The target was a bacterial DUF2007 domain-containing protein.

Target sequence: MRQKIKCTNCLNEIEMSSICPICDSENEVTYDKDKEWEVVYTTNNVIEAEMFAANIESAEIPVHVMSQIDSTRMFNVGDLAIVKIFVPYPFLIAASRIIKSIEDTDIEG

Starting binder: SARAYLEALRPYAGLPGREILVINVVIDGEPHRIEVPMERDQELKLRFFRALRRNRVPVLIRRRRR

All structures here were computed, and every statement about binding is a prediction drawn from a modelled interface rather than a measurement.

## Variant 1

The binder's substitutions were glutamine 42 to tryptophan and arginine 56 to lysine. Gln42, in helix 2, rested against target Ile47, while loop residue Arg56 grazed target Glu57 and Glu60.

Predicted affinity was essentially unchanged, so the starting binder remained the baseline, the best design so far. Trp42 still met Ile47, and Lys56 formed a salt bridge with Glu57. Binder Arg62 and Arg64 also reached target Ser101 and Ile107, without net benefit.

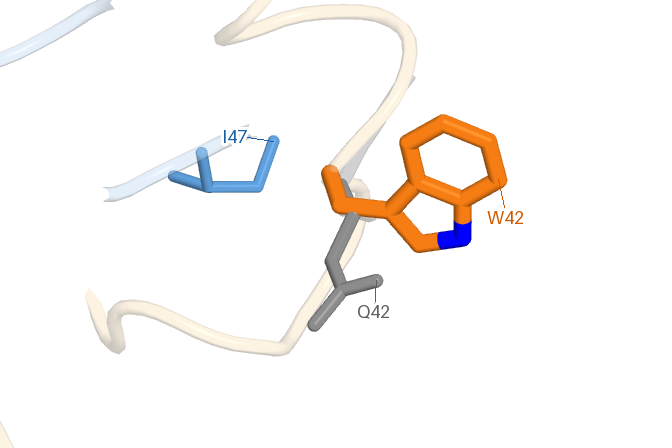
Glutamine 42 to tryptophan beside Ile47, with the old side chain gray, the new one orange and the target blue. These views use one predicted model apiece and draw its polar contacts as dashes; the text goes by what most predictions agree on, which may be fewer bonds.

## Variant 2

Helix 2 received arginine 53 to threonine. Arg53 formed salt bridges with target Glu50 and Glu57, lay against Ala53 and Ala54, and hydrogen-bonded to the Val63 backbone.

This was predicted to boost binding and became the baseline. Thr53 hydrogen-bonded to the target's Ala54 backbone and touched Glu57, which binder Arg56 now also engaged. A short polar side chain may have fitted more closely, outweighing the lost salt bridges.

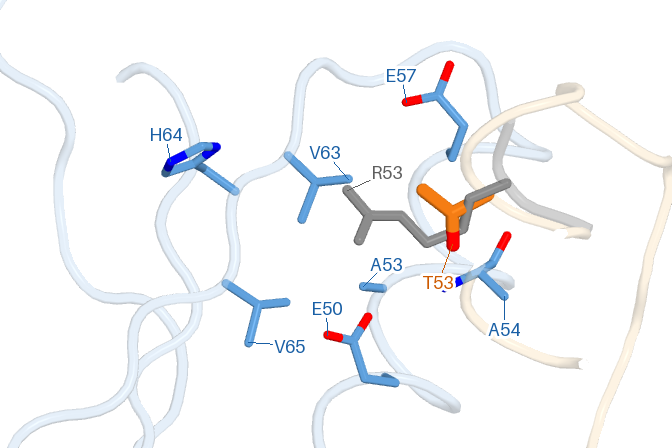
Arginine 53 to threonine near target Glu50, Ala54, Glu57 and Val63.

## Variant 3

This variant combined glutamate 43 to aspartate, phenylalanine 49 to tryptophan and arginine 62 to threonine. Phe49, in helix 2, nestled against target Ile47, Glu50 and Met51. Glu43 had no stable partner, and Arg62, in strand 3, skimmed target Ser101 and Ile102.

Predicted affinity was far lower, and no reliable complex emerged. Position 49 was the most involved in the interface, but its effect could not be separated.

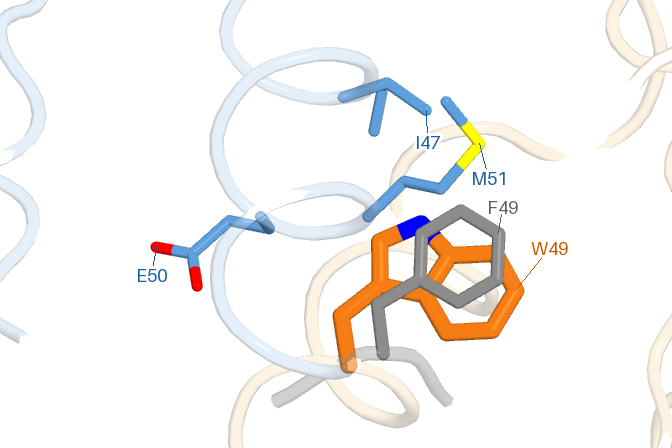
Phenylalanine 49 to tryptophan beside target Ile47, Glu50 and Met51.

## Variant 4

Next came arginine 56 to leucine, proline 58 to glutamine and arginine 62 to tyrosine. Arg56 paired with target Glu57, loop residue Pro58 brushed target Ser58, and Arg62 lightly touched Ser101 and Ile102.

The set was predicted to diminish binding sharply, leaving the binder's placement uncertain. Leucine could not keep the salt bridge, and losing proline may have loosened the loop.

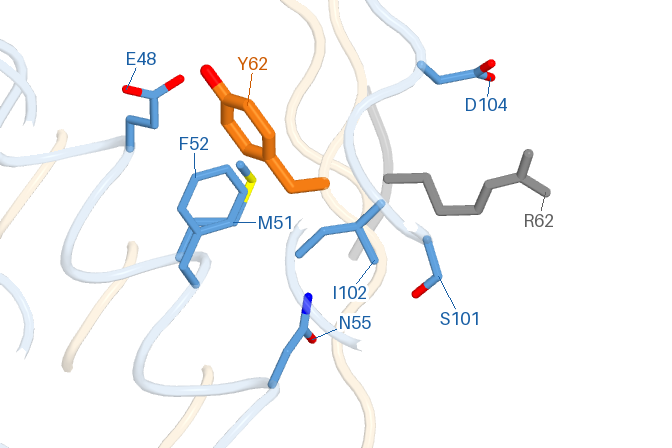
Arginine 62 to tyrosine, overlaid on the baseline pose, near target Ser101 and Ile102.

## Variant 5

The substitutions were methionine 38 to glutamine, valine 59 to glutamine and arginine 63 to isoleucine. Loop residue Met38 touched target Ile47. In strand 3, Val59 covered target Ala54 and made a backbone hydrogen bond with Ser58, while Arg63 paired with Glu48.

Predicted affinity fell steeply, with no dependable pose. Polar groups at hydrophobic contacts and the missing charge were all plausible causes.

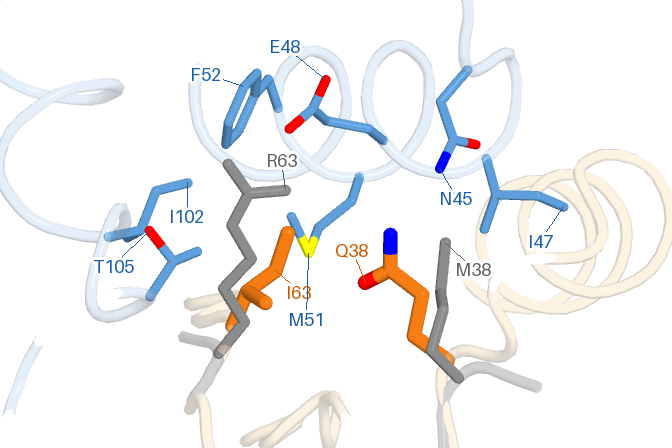
Arginine 63 to isoleucine and methionine 38 to glutamine, overlaid on the baseline pose, near target Ile47, Glu48 and Met51.

## Variant 6

The sole substitution was arginine 50 to histidine, in helix 2. Arg50 lay along target Glu50 and formed a salt bridge with it.

Predicted affinity was much lower, and the model could not settle on a complex. Histidine, shorter and mostly neutral, probably could not sustain that pairing.

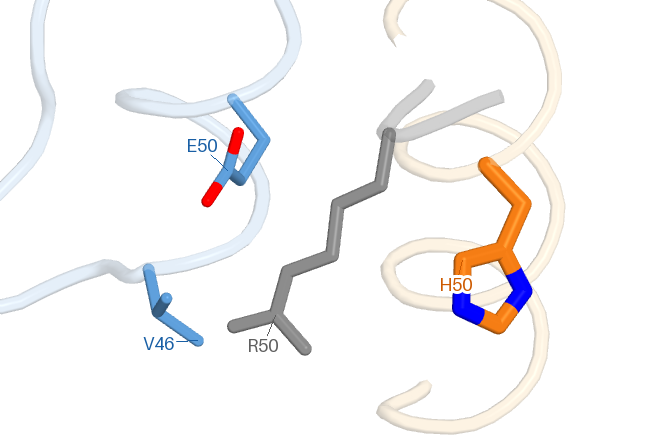
Arginine 50 to histidine, overlaid on the baseline pose, beside target Val46 and Glu50.

## Variant 7

Phenylalanine 49 to tryptophan was paired with arginine 66 to phenylalanine. Phe49 sat against target Ile47, Glu50 and Met51, whereas the terminal Arg66 had no lasting contact.

Together they were predicted to diminish binding greatly, and no trustworthy pose resulted. Suspicion fell on Trp49, shared with variant 3, although it had not been isolated.

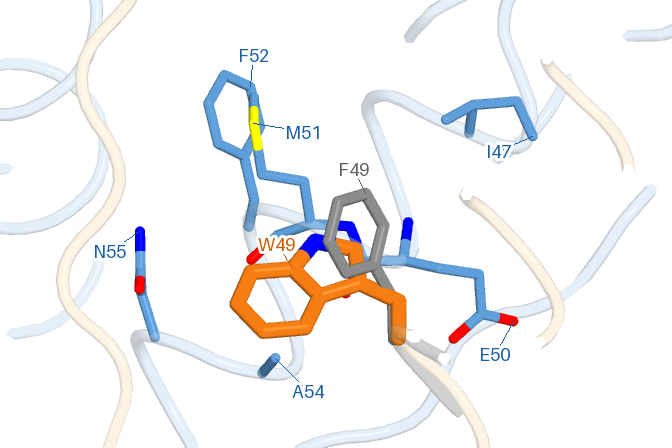
Phenylalanine 49 to tryptophan, overlaid on the baseline pose, near target Ile47, Glu50 and Met51.

## Variant 8

This variant carried phenylalanine 49 to valine, valine 57 to serine and isoleucine 61 to phenylalanine. Phe49 covered the patch around target Met51, and loop residue Val57 grazed target Ser58. Ile61, in strand 3, also touched Met51, and its backbone hydrogen-bonded to Asn55.

Predicted affinity dropped heavily, with no credible binding mode. Shrinking one of Met51's partners while enlarging another may have spoiled the fit.

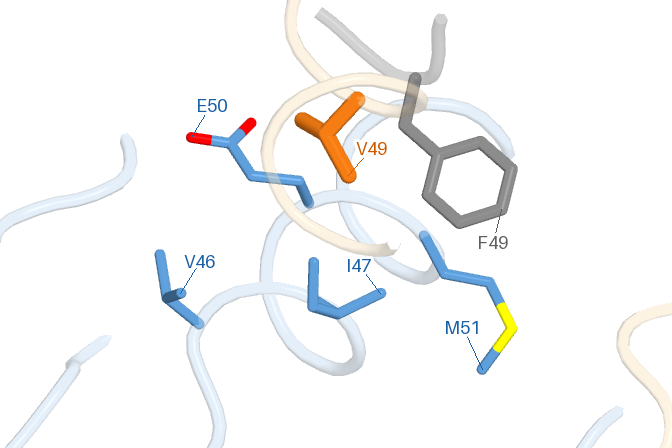
Phenylalanine 49 to valine, overlaid on the baseline pose, near target Ile47, Glu50 and Met51.

## Variant 9

Here the substitutions were leucine 46 to tryptophan and arginine 63 to tyrosine. Leu46, in helix 2, fitted against target Val46, Ile47 and Glu50, while Arg63 paired with Glu48.

The predicted affinity was far lower and the pose unresolved. Tryptophan may have crowded leucine's site, and tyrosine lacked the charge for a salt bridge.

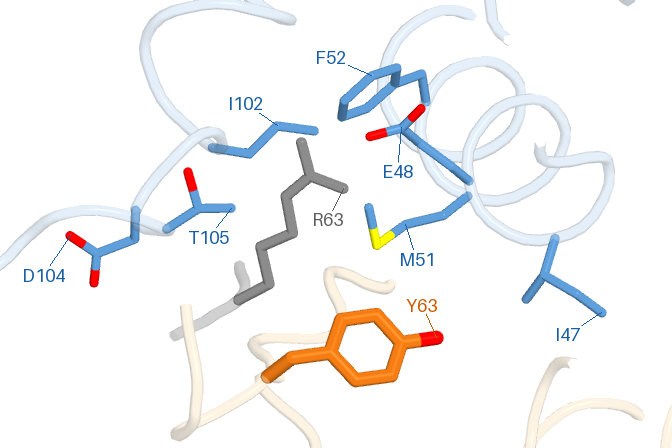
Arginine 63 to tyrosine, overlaid on the baseline pose, near target Glu48, Met51 and Phe52.

## Variant 10

The binder received phenylalanine 49 to methionine, valine 59 to histidine and arginine 65 to threonine. Phe49 contacted target Ile47, Glu50 and Met51, and Val59 met Ala54 and Ser58. Arg65, in strand 3, had no steady partner.

These were predicted to diminish binding severely, and no convincing complex formed. Losing the aromatic ring or placing histidine against Ala54 could have been responsible.

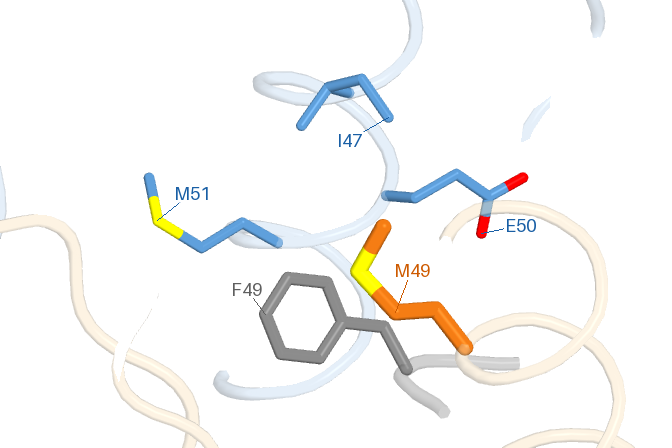
Phenylalanine 49 to methionine beside target Ile47, Glu50 and Met51.

## Variant 11

Arginine 62 to threonine was combined with arginine 66 to phenylalanine. Arg62 only skimmed target Ser101 and Ile102, and Arg66 held no stable contact.

Predicted affinity was far higher, making this the baseline. Thr62 grazed target Ile102 and Thr105, and Phe66 brushed Gly109. Binder Arg63 gained contact with target Met51 and a salt bridge to Asp106. The benefit was probably indirect, perhaps because threonine, which favors strands, helped position its neighbor, but neither substitution was tested alone.

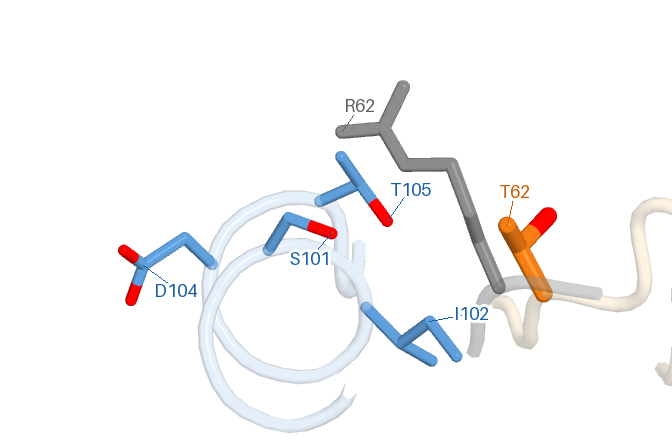
Arginine 62 to threonine near target Ser101, Ile102 and Thr105.

## Variant 12

Strand 2 received isoleucine 34 to leucine. Ile34 made no persistent contact with the target.

Predicted affinity stayed about level, and the baseline stood. Leu34 likewise found no partner, as suited a conservative exchange away from the interface.

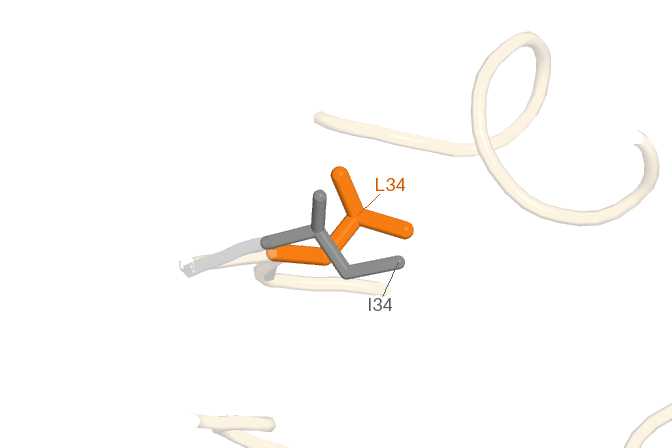
Isoleucine 34 to leucine, with no target residue close enough to draw.

## Variant 13

Phenylalanine 49 to tryptophan was now made alone. Phe49 still rested on target Ile47, Glu50 and Met51.

It was predicted to diminish binding drastically, with no reliable pose. In this sequence, the larger ring was apparently not accommodated.

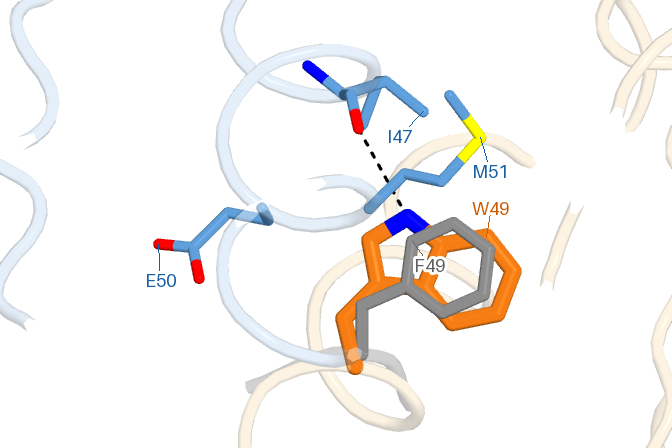
Phenylalanine 49 to tryptophan against target Ile47, Glu50 and Met51.

## Variant 14

The substitution was leucine 46 to arginine. Leu46 touched target Val46, Ile47 and Glu50.

Predicted affinity was much lower. Arg46 still reached Val46 and Ile47 but lost Glu50, despite their opposite charges. This hydrophobic patch probably suited a compact nonpolar side chain better.

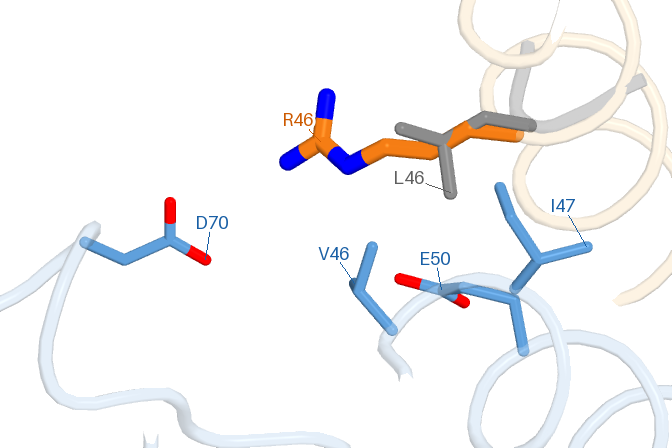
Leucine 46 to arginine near target Val46, Ile47 and Glu50.

## Variant 15

This variant joined arginine 56 to histidine with arginine 65 to serine. In the current baseline, Arg56 formed a salt bridge with target Glu57, and Arg65 with Asp106.

The pair was predicted to diminish binding strongly. His56 kept only a hydrogen bond to Glu57, Ser65 had no steady partner, and binder Arg63 slipped off target Met51. Weaker charge pairing at both ends of strand 3 was the likely cause.

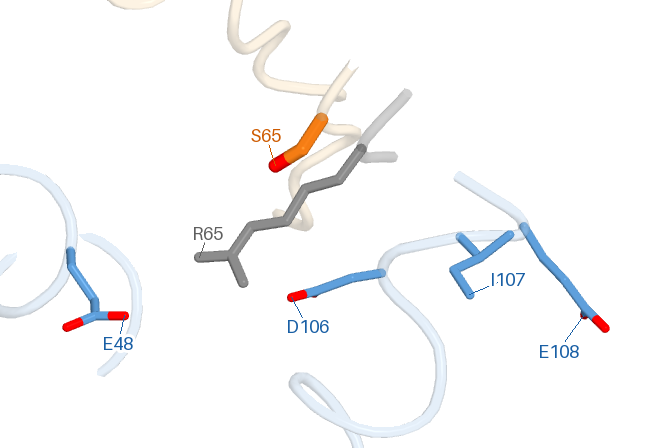
Arginine 65 to serine near target Glu48 and Asp106.

## Variant 16

Helix 2 received glutamate 43 to aspartate, lysine 45 to isoleucine and phenylalanine 49 to tryptophan. Neither Glu43 nor Lys45 held a stable contact, while Phe49 lay on target Ile47, Glu50 and Met51.

Predicted affinity was higher, and this became the baseline. Trp49 kept those contacts and added a hydrogen bond to the Ile47 backbone. Ile45 grazed Ile47, and Asp43 remained unengaged. Since Trp49 had fared badly alone, and alongside Asp43 in variant 3, Ile45 may have helped seat the ring, though its role was not isolated.

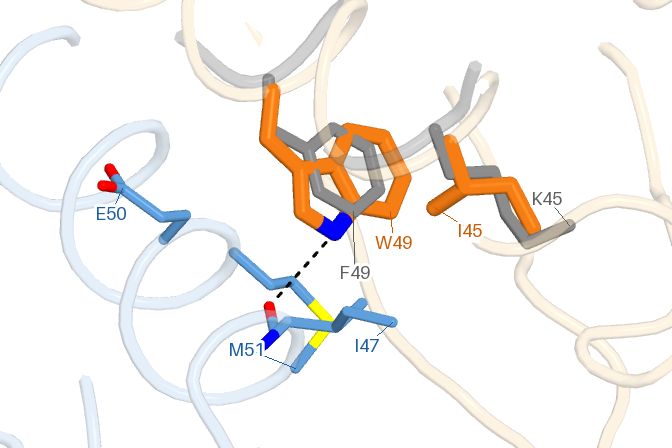
Phenylalanine 49 to tryptophan and lysine 45 to isoleucine beside target Ile47, Glu50 and Met51.

## Variant 17

Strand 3 received valine 59 to alanine. Val59 pressed against target Ala54 and Asn55, with a backbone hydrogen bond to Ser58.

Predicted affinity plunged, and the pose became uncertain. Alanine could offer the same backbone bond, so lost packing or a less stable strand was the probable explanation.

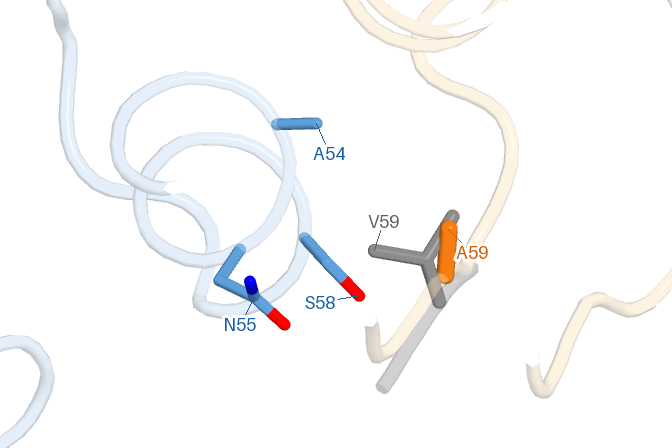
Valine 59 to alanine, overlaid on the baseline pose, beside target Ala54, Asn55 and Ser58.

## What the target wants

Variant 16 was the best design, with far higher predicted affinity than the start. It carried Asp43, Ile45, Trp49, Thr53, Thr62 and Phe66.

Final binder: SARAYLEALRPYAGLPGREILVINVVIDGEPHRIEVPMERDQDLILRFWRALTRNRVPVLITRRRF

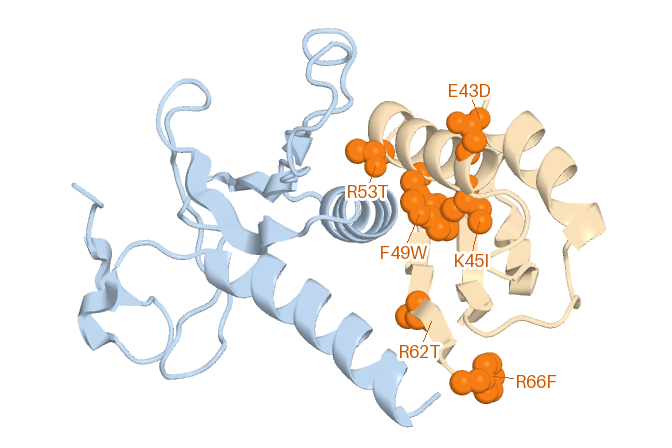
The final complex, with the target pale blue, the binder pale orange and substituted side chains as orange spheres.

The predictions favored nonpolar cover along the target helix from Val46 to Ser58. Binder Leu46, supported by Met38 and Gln42, met the Ile47 region, and an aromatic residue at 49 spanned Ile47, Glu50 and Met51. That residue was phenylalanine, or tryptophan when accompanied by Asp43 and Ile45. Branched Val59 and Ile61 covered target Ala54 and Met51 while making backbone hydrogen bonds.

Around this core, the predictions favored positive side chains facing the target's acids: Arg50 with Glu50, arginine or perhaps lysine at 56 with Glu57, Arg63 with Glu48 and Asp106, and Arg65 with Asp106. Arginine was not preferred everywhere, since threonine did better at 53 and, together with Phe66, at 62.

The clearest things to avoid, by prediction, were arginine at 46, histidine at 50, alanine at 59 and tryptophan at 49 without its accompanying substitutions.